# Tuning a minibinder against an HxlR-type protein

The target is a Bacteroidota protein containing an HxlR-type helix-turn-helix domain. Its binding site is mostly helical, a stretch of nonpolar side chains interspersed with polar and charged ones.

Target sequence: MCEADLNCKEKIRAIHDTMDVLSGKWKVSIIACLCFQGMRFSELLREVEGISGRMLSRELKDLEMNKLIERTVVDTKPVSVFYKITPYGASLKELTDVIAEWGIKHRAVITEDFNKVSV

The binder has 72 residues, with two helices joined by a loop.

Starting sequence: GAEAARRLFRSALRMYDRAFDELRAALREYDKKDGDGSPELPERIFRLALILLIAMRIMFAARAEYLRERQQ

This is the structural model for those sequences.
Amino acid sequence: MCEADLNCKEKIRAIHDTMDVLSGKWKVSIIACLCFQGMRFSELLREVEGISGRMLSRELKDLEMNKLIERTVVDTKPVSVFYKITPYGASLKELTDVIAEWGIKHRAVITEDFNKVSV
Amino acid sequence: GAEAARRLFRSALRMYDRAFDELRAALREYDKKDGDGSPELPERIFRLALILLIAMRIMFAARAEYLRERQQ
């Protein structure tokens, strides 16, 4: 029962905090792009379908404030700005990999048991 | 191909958006009732969180595949 379990209430509160960090239509789409490679503002504007420049700028500020991405200035002429995923931001993708890895392991376990029944 | 990966991303994004909205509503209900709500509400919250993670995993994989194939 969750009401009697303080650990359960803490977990639900933590999920709420995660939702606040990821709130908005665009943040996971931006993260998905930057997990692939670093990108300039114009590249993100092209890749994240339907986002406006004003909204992209706001979303990038939010993600940077929460330390999920970082803004890097590159010494080019003219100076250019790159956005890239941080190790902390990449950990969100790694978290989702745990689900897939468990599923792969589960399939191997089930298939192995089937193979042991033959012969 | 690239177009199949793009379609998969859009489908996963729809699943993500729905799960996000449902999870937010469930969390608001949990807060409003101070944990005195349905005994199934915590289970629903954790199940929705799992669906959200699965949708994100698909989005990450599909976006990477799309971008990789488009750059070839």
């Amino acid at each position: 029962m969750c009401e009697a379990d303080l650990n359960c209430k803490e977990k639900i509160r933590a999920i709420h905090d995660t939702m606040d960090v990821l709130s908005g239509k665009w943040k996971v789409s931006i993260i998905a792009c930057l997990c692939f490679q670093g990108m300039r503002f114009s590249e993100l504007l092209r890749e994240v379908e339907g986002i406006s420049g004003r909204m992209l700028s706001r979303e990038l500020k939010d993600l940077e404030m929460n330390k999920l991405i970082e803004r890097t200035v590159v010494d080019t002429k003219p100076v250019s700005v790159f956005y890239k995923i941080t190790p902390y931001g990449a950990s969100l993708k790694e978290l989702t990999d745990v689900i897939a890895e468990w599923g792969i392991k589960h399939r191997a376990v089930i298939t192995e048991d089937f193979n042991k029944v033959s012969v | 191909g690239a177009e199949a990966a793009r379609r998969l991303f859009r489908s996963a994004l729809r699943m993500y958006d729905r799960a996000f909205d449902e999870l937010r509503a469930a969390l608001r209900e949990y807060d409003k009732k101070d944990g005195d709500g349905s005994p199934e509400l915590p289970e629903r919250i954790f199940r929705l969180a799992l669906i959200l993670l699965i949708a994100m995993r698909i989005m990450f994989a599909a976006r990477a595949e799309y971008l990789r194939e488009r750059q070839q």

All structures and outcomes here are computed from models of the complex, not measured. Each mutant changes the binder's parent sequence, meaning the best design so far.

## 1. Position 36

What follows from changing aspartate 36 to asparagine, in the loop?

Result: Predicted binding is about the same, and the parent sequence stays. Neither side chain holds a lasting contact with the target, which may be why the charge matters little. Binder Pro42 loses touch with target Cys2 at no evident cost.

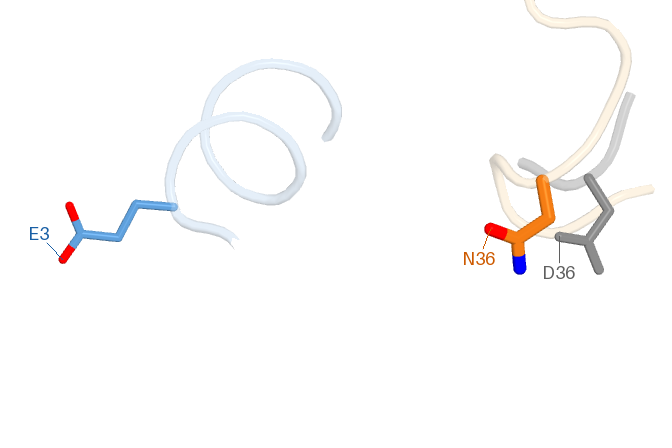
Aspartate 36 (old side chain, gray) to asparagine (new side chain, orange), with target Glu3 (blue). Each close-up shows one of several predicted models, with close polar atoms joined by dashes; some don't hold up in repeat predictions, and the text doesn't count them.

## 2. Position 23

How does the binder fare on changing leucine 23 to aspartate, in the first helix?

Result: This mutant is expected to be a far weaker binder. Leu23 rests against target Ile15 and Met19, whereas the mutant cannot be placed reliably. Burying a carboxylate against that nonpolar patch is probably costly.

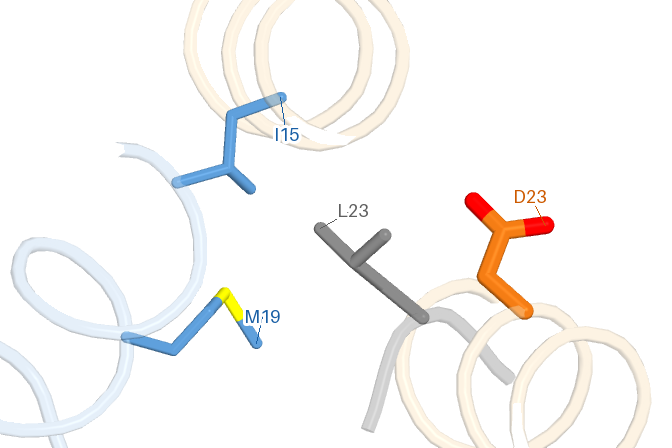
Leucine 23 to aspartate, overlaid on the parent's pose, with target Ile15 and Met19.

## 3. Positions 13 and 46

What happens with one change in each helix, leucine 13 to phenylalanine and phenylalanine 46 to tyrosine?

Result: Binding is predicted to hold roughly level, so neither is kept. Leu13 only grazes target Ser29, while Phe13 lies against Lys25 and Val28. Tyr46 retains target Ile15 but trades Ile12 for Cys8 and Lys11. The changes could each be neutral or could cancel.

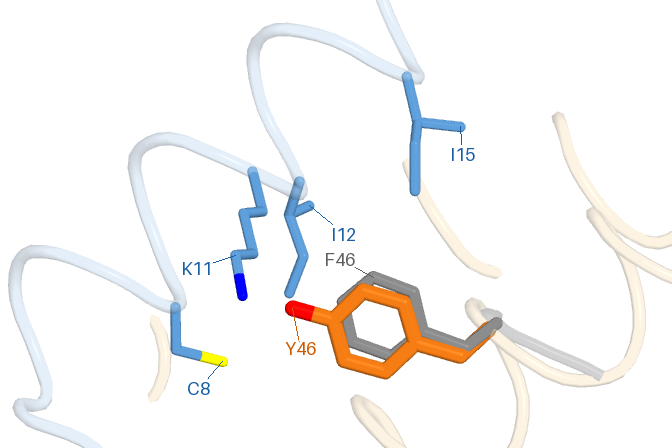
Phenylalanine 46 to tyrosine, with target Cys8, Lys11, Ile12 and Ile15.

## 4. Position 6

What is the effect of changing arginine 6 to tyrosine, early in the first helix?

Result: The change is predicted to diminish binding. Arg6 forms a salt bridge with target Glu49, which neutral tyrosine cannot do. That loss is the likely cause, though the mutant's placement is uncertain.

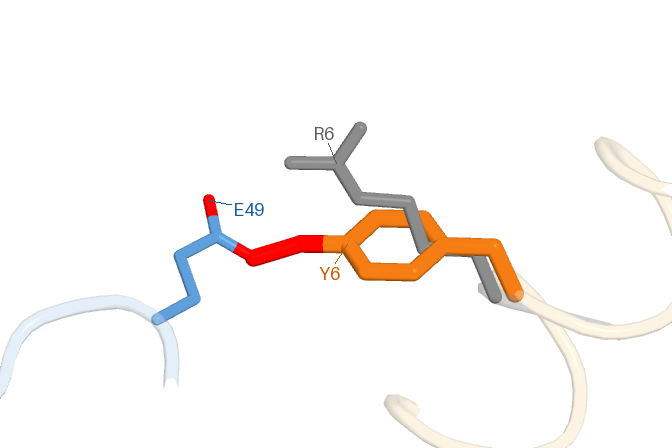
Arginine 6 to tyrosine, with target Glu49.

## 5. Position 27

What comes of changing leucine 27 to glycine, late in the first helix?

Result: A much weaker binder is expected. Leu27 leans on target His16, and the mutant has no dependable modelled position. Glycine removes the side chain and tends to loosen helices, and either effect could contribute.

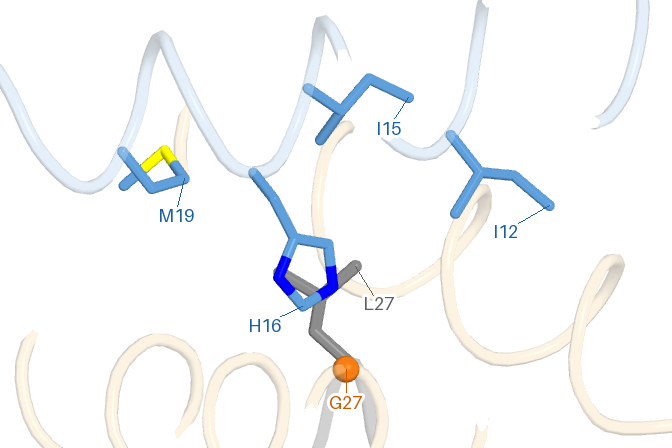
Leucine 27 to glycine, with target Ile12, Ile15, His16 and Met19.

## 6. Position 27

And what about changing leucine 27 to phenylalanine?

Result: This is predicted to diminish binding. The model leaves it unclear what replaces leucine's contact with target His16. Taken with the glycine mutant, it suggests that this spot suits a medium-sized aliphatic side chain.

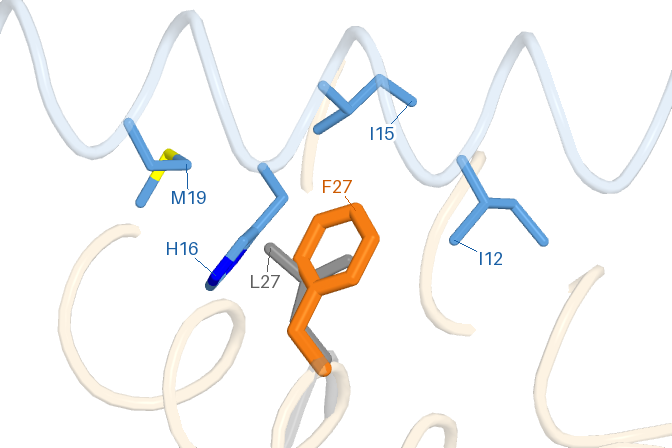
Leucine 27 to phenylalanine, overlaid on the parent's pose, with target Ile12, Ile15, His16 and Met19.

## 7. Positions 23 and 60

How does leucine 23 to phenylalanine fare alongside phenylalanine 60 to methionine?

Result: The pair is predicted to diminish binding sharply. In the parent sequence, Leu23 meets target Ile15 and Met19, while Phe60, in the second helix, nestles among target Val28, Ile31, Ala32, Leu92, Lys93 and Thr96. The mutant yields no trustworthy arrangement. Both replacements are nonpolar, so shape may be the problem, but neither can be singled out.

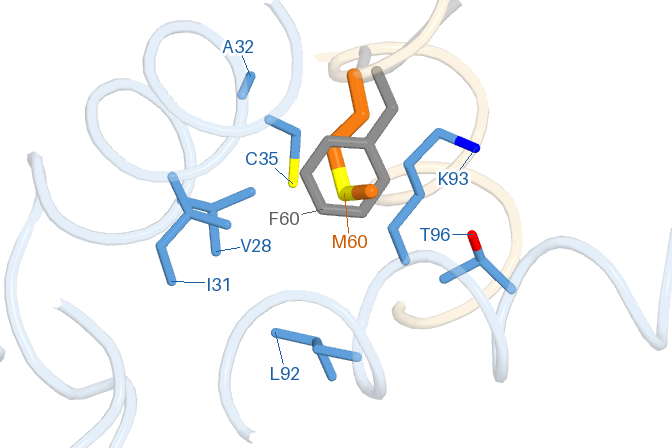
Phenylalanine 60 to methionine, overlaid on the parent's pose, with target residues including Val28, Ile31 and Leu92.

## 8. Position 60

What does changing phenylalanine 60 to leucine do on its own?

Result: The mutant is expected to be a far weaker binder. Its own contacts are unresolved, but leucine is probably too small to replace a ring that bridges the target helices bearing Val28 and Leu92.

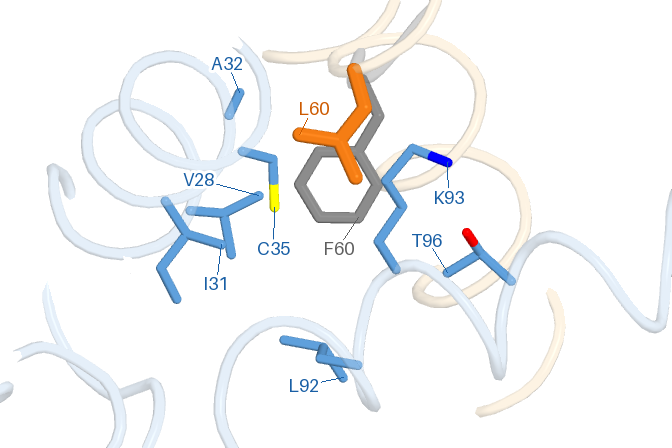
Phenylalanine 60 to leucine, overlaid on the parent's pose, with target residues including Val28, Ala32, Leu92 and Thr96.

## 9. Positions 9 and 20

What follows from changing phenylalanine 9 to proline and phenylalanine 20 to asparagine, both in the first helix?

Result: A weaker binder is expected. Phe9 sits against target Ser29, and Phe20 against Met19, Leu22 and Ser23, but the mutant cannot be positioned with confidence. Proline may disrupt the helix, although the two effects are not separated here.

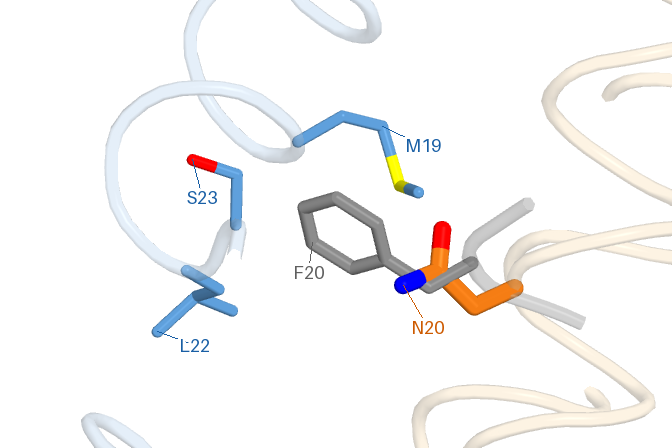
Phenylalanine 20 to asparagine, with target Met19, Leu22 and Ser23.

## 10. Positions 57 and 71

What happens on changing arginine 57 to alanine and glutamine 71 to leucine, both in the second helix?

Result: Together they are predicted to boost binding, and this mutant becomes the parent sequence. Ala57 still touches target Thr96 but gives up arginine's salt bridge to Asp97. Gln71 rests on target Phe36, whereas Leu71 only brushes Gln37 and Glu47. Binder Pro42 also parts from target Cys2. These losses do not explain the gain, and neither change can claim it alone.

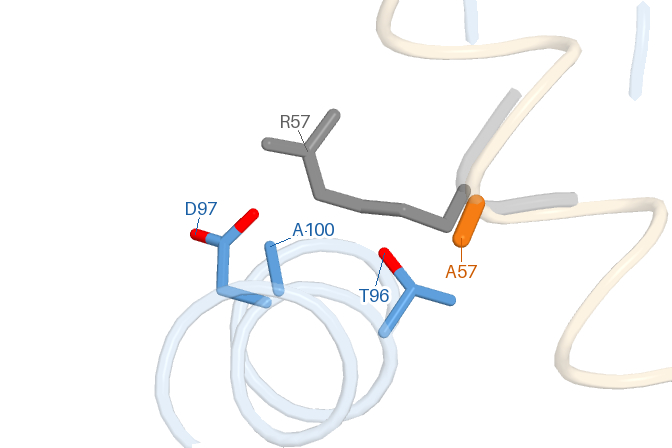
Arginine 57 to alanine, with target Thr96, Asp97 and Ala100.

## 11. Position 16

What is the effect of changing tyrosine 16 to alanine, midway along the first helix?

Result: It is predicted to diminish binding greatly. Tyr16 covers target Val28, as do binder Met56, Met59 and Phe60. Alanine plausibly leaves a gap in this cluster, though the mutant's model is too uncertain to show it.

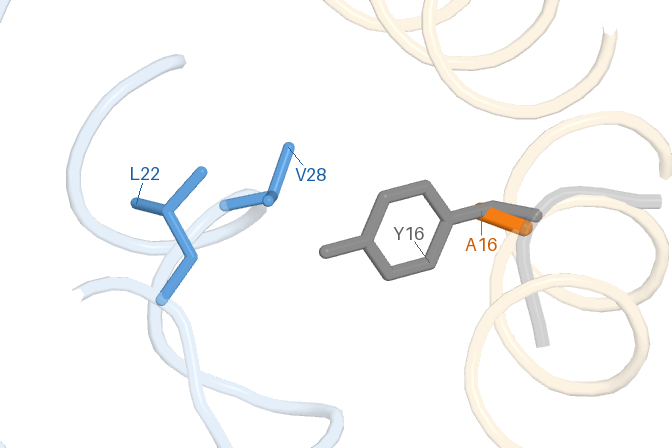
Tyrosine 16 to alanine, with target Leu22 and Val28.

## 12. Position 20

What comes of changing phenylalanine 20 to serine, one turn further along?

Result: This mutant is expected to be a stronger binder and becomes the parent sequence. The ring's contacts with target Met19, Leu22 and Ser23 give way to a glancing touch on Met19. Binder Leu23 regains target Ile15, a contact seen in the starting design, while binder Ile54 loses target Ile99. A small side chain may let its neighbours settle more comfortably.

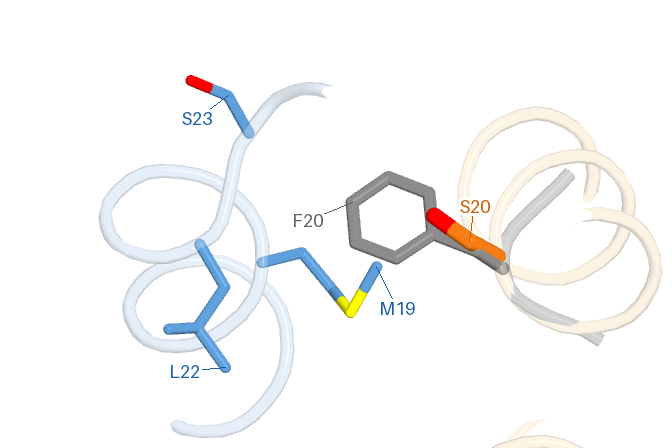
Phenylalanine 20 to serine, with target Met19, Leu22 and Ser23.

## 13. Position 50

How does the binder fare on changing leucine 50 to arginine, in the second helix?

Result: The change is predicted to boost binding and joins the parent sequence. Leu50 has by now lost its initial contact with target Ile99, and Arg50 has no lasting partner on the target either. Elsewhere, binder Arg24 gains a hydrogen bond to the backbone of target Leu22, so the benefit may be indirect.

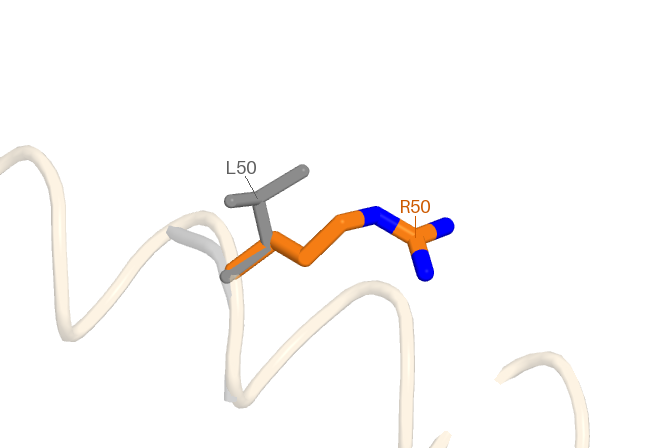
Leucine 50 to arginine, with no target residue near enough to draw.

## 14. Position 57

What does changing alanine 57 to threonine do?

Result: The mutant is expected to be a weaker binder. Both side chains touch target Thr96, but with threonine, binder Leu53 loses Thr96 and binder Met56 loses target Leu92. The branched side chain may hold this part of the helix away from the target.

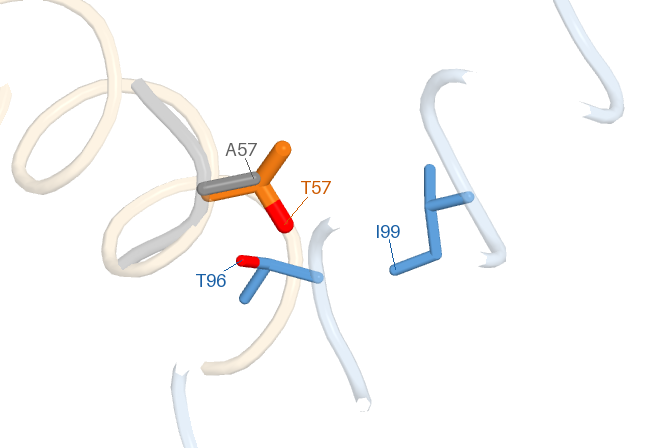
Alanine 57 to threonine, with target Thr96 and Ile99.

## 15. Positions 2 and 17

What follows from changing alanine 2 to leucine and aspartate 17 to threonine, both in the first helix?

Result: The pair is predicted to diminish binding greatly. Before and after, position 2 has no stable target contact and position 17 just skims target Lys25. Binder Ile45 picks up target Ile15, but binder Arg24 loses its hydrogen bonds to the backbone of target Met19 and Leu22. That loss may explain the drop, though which change causes it is unknown.

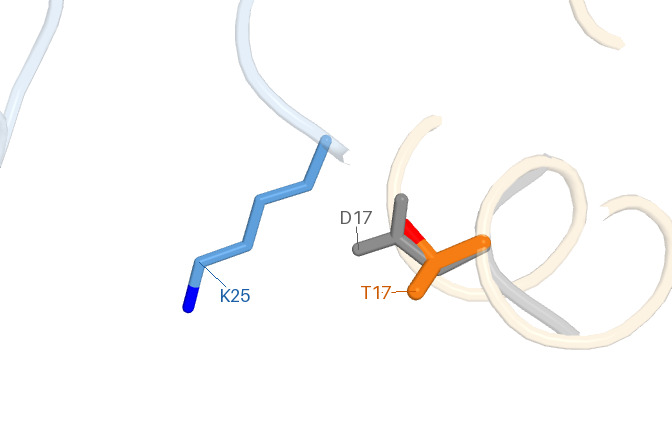
Aspartate 17 to threonine, with target Lys25.

## 16. Position 17

What about changing aspartate 17 to glutamine alone?

Result: Predicted binding is essentially unchanged, and the parent sequence stays. Both residues make only faint contact with target Lys25, suggesting that the negative charge adds little here.

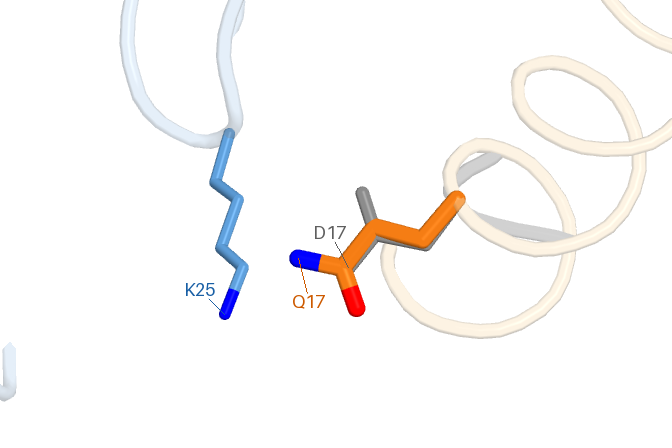
Aspartate 17 to glutamine, with target Lys25.

## What the target wants from a binder

The best design carries phenylalanine 20 to serine, leucine 50 to arginine, arginine 57 to alanine and glutamine 71 to leucine. It is expected to be a far stronger binder than the starting design.

Final sequence: GAEAARRLFRSALRMYDRASDELRAALREYDKKDGDGSPELPERIFRLARILLIAMAIMFAARAEYLRERLQ

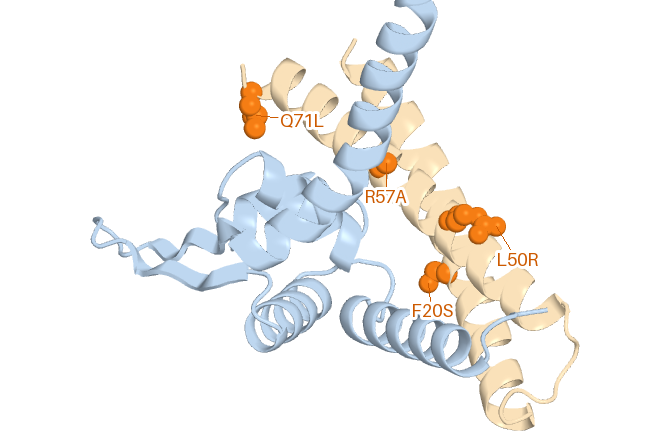
The final complex, with the target pale blue, the binder pale orange and the changed side chains as orange spheres.

The predictions favor a closely fitted nonpolar face across both binder helices. Aromatic Tyr16 and Phe60 gather around target Val28, while Leu23 and Leu27 cover target Ile15, His16 and Met19. They also favor Arg6 opposite target Glu49 and, on less direct evidence, Arg24 within reach of the target backbone.

Small side chains are preferred at two binder positions, serine at 20 and alanine at 57, and arginine is preferred to leucine at 50. The models argue against a negative charge at 23, glycine or phenylalanine at 27, threonine at 57, and smaller replacements for the rings at 16 and 60.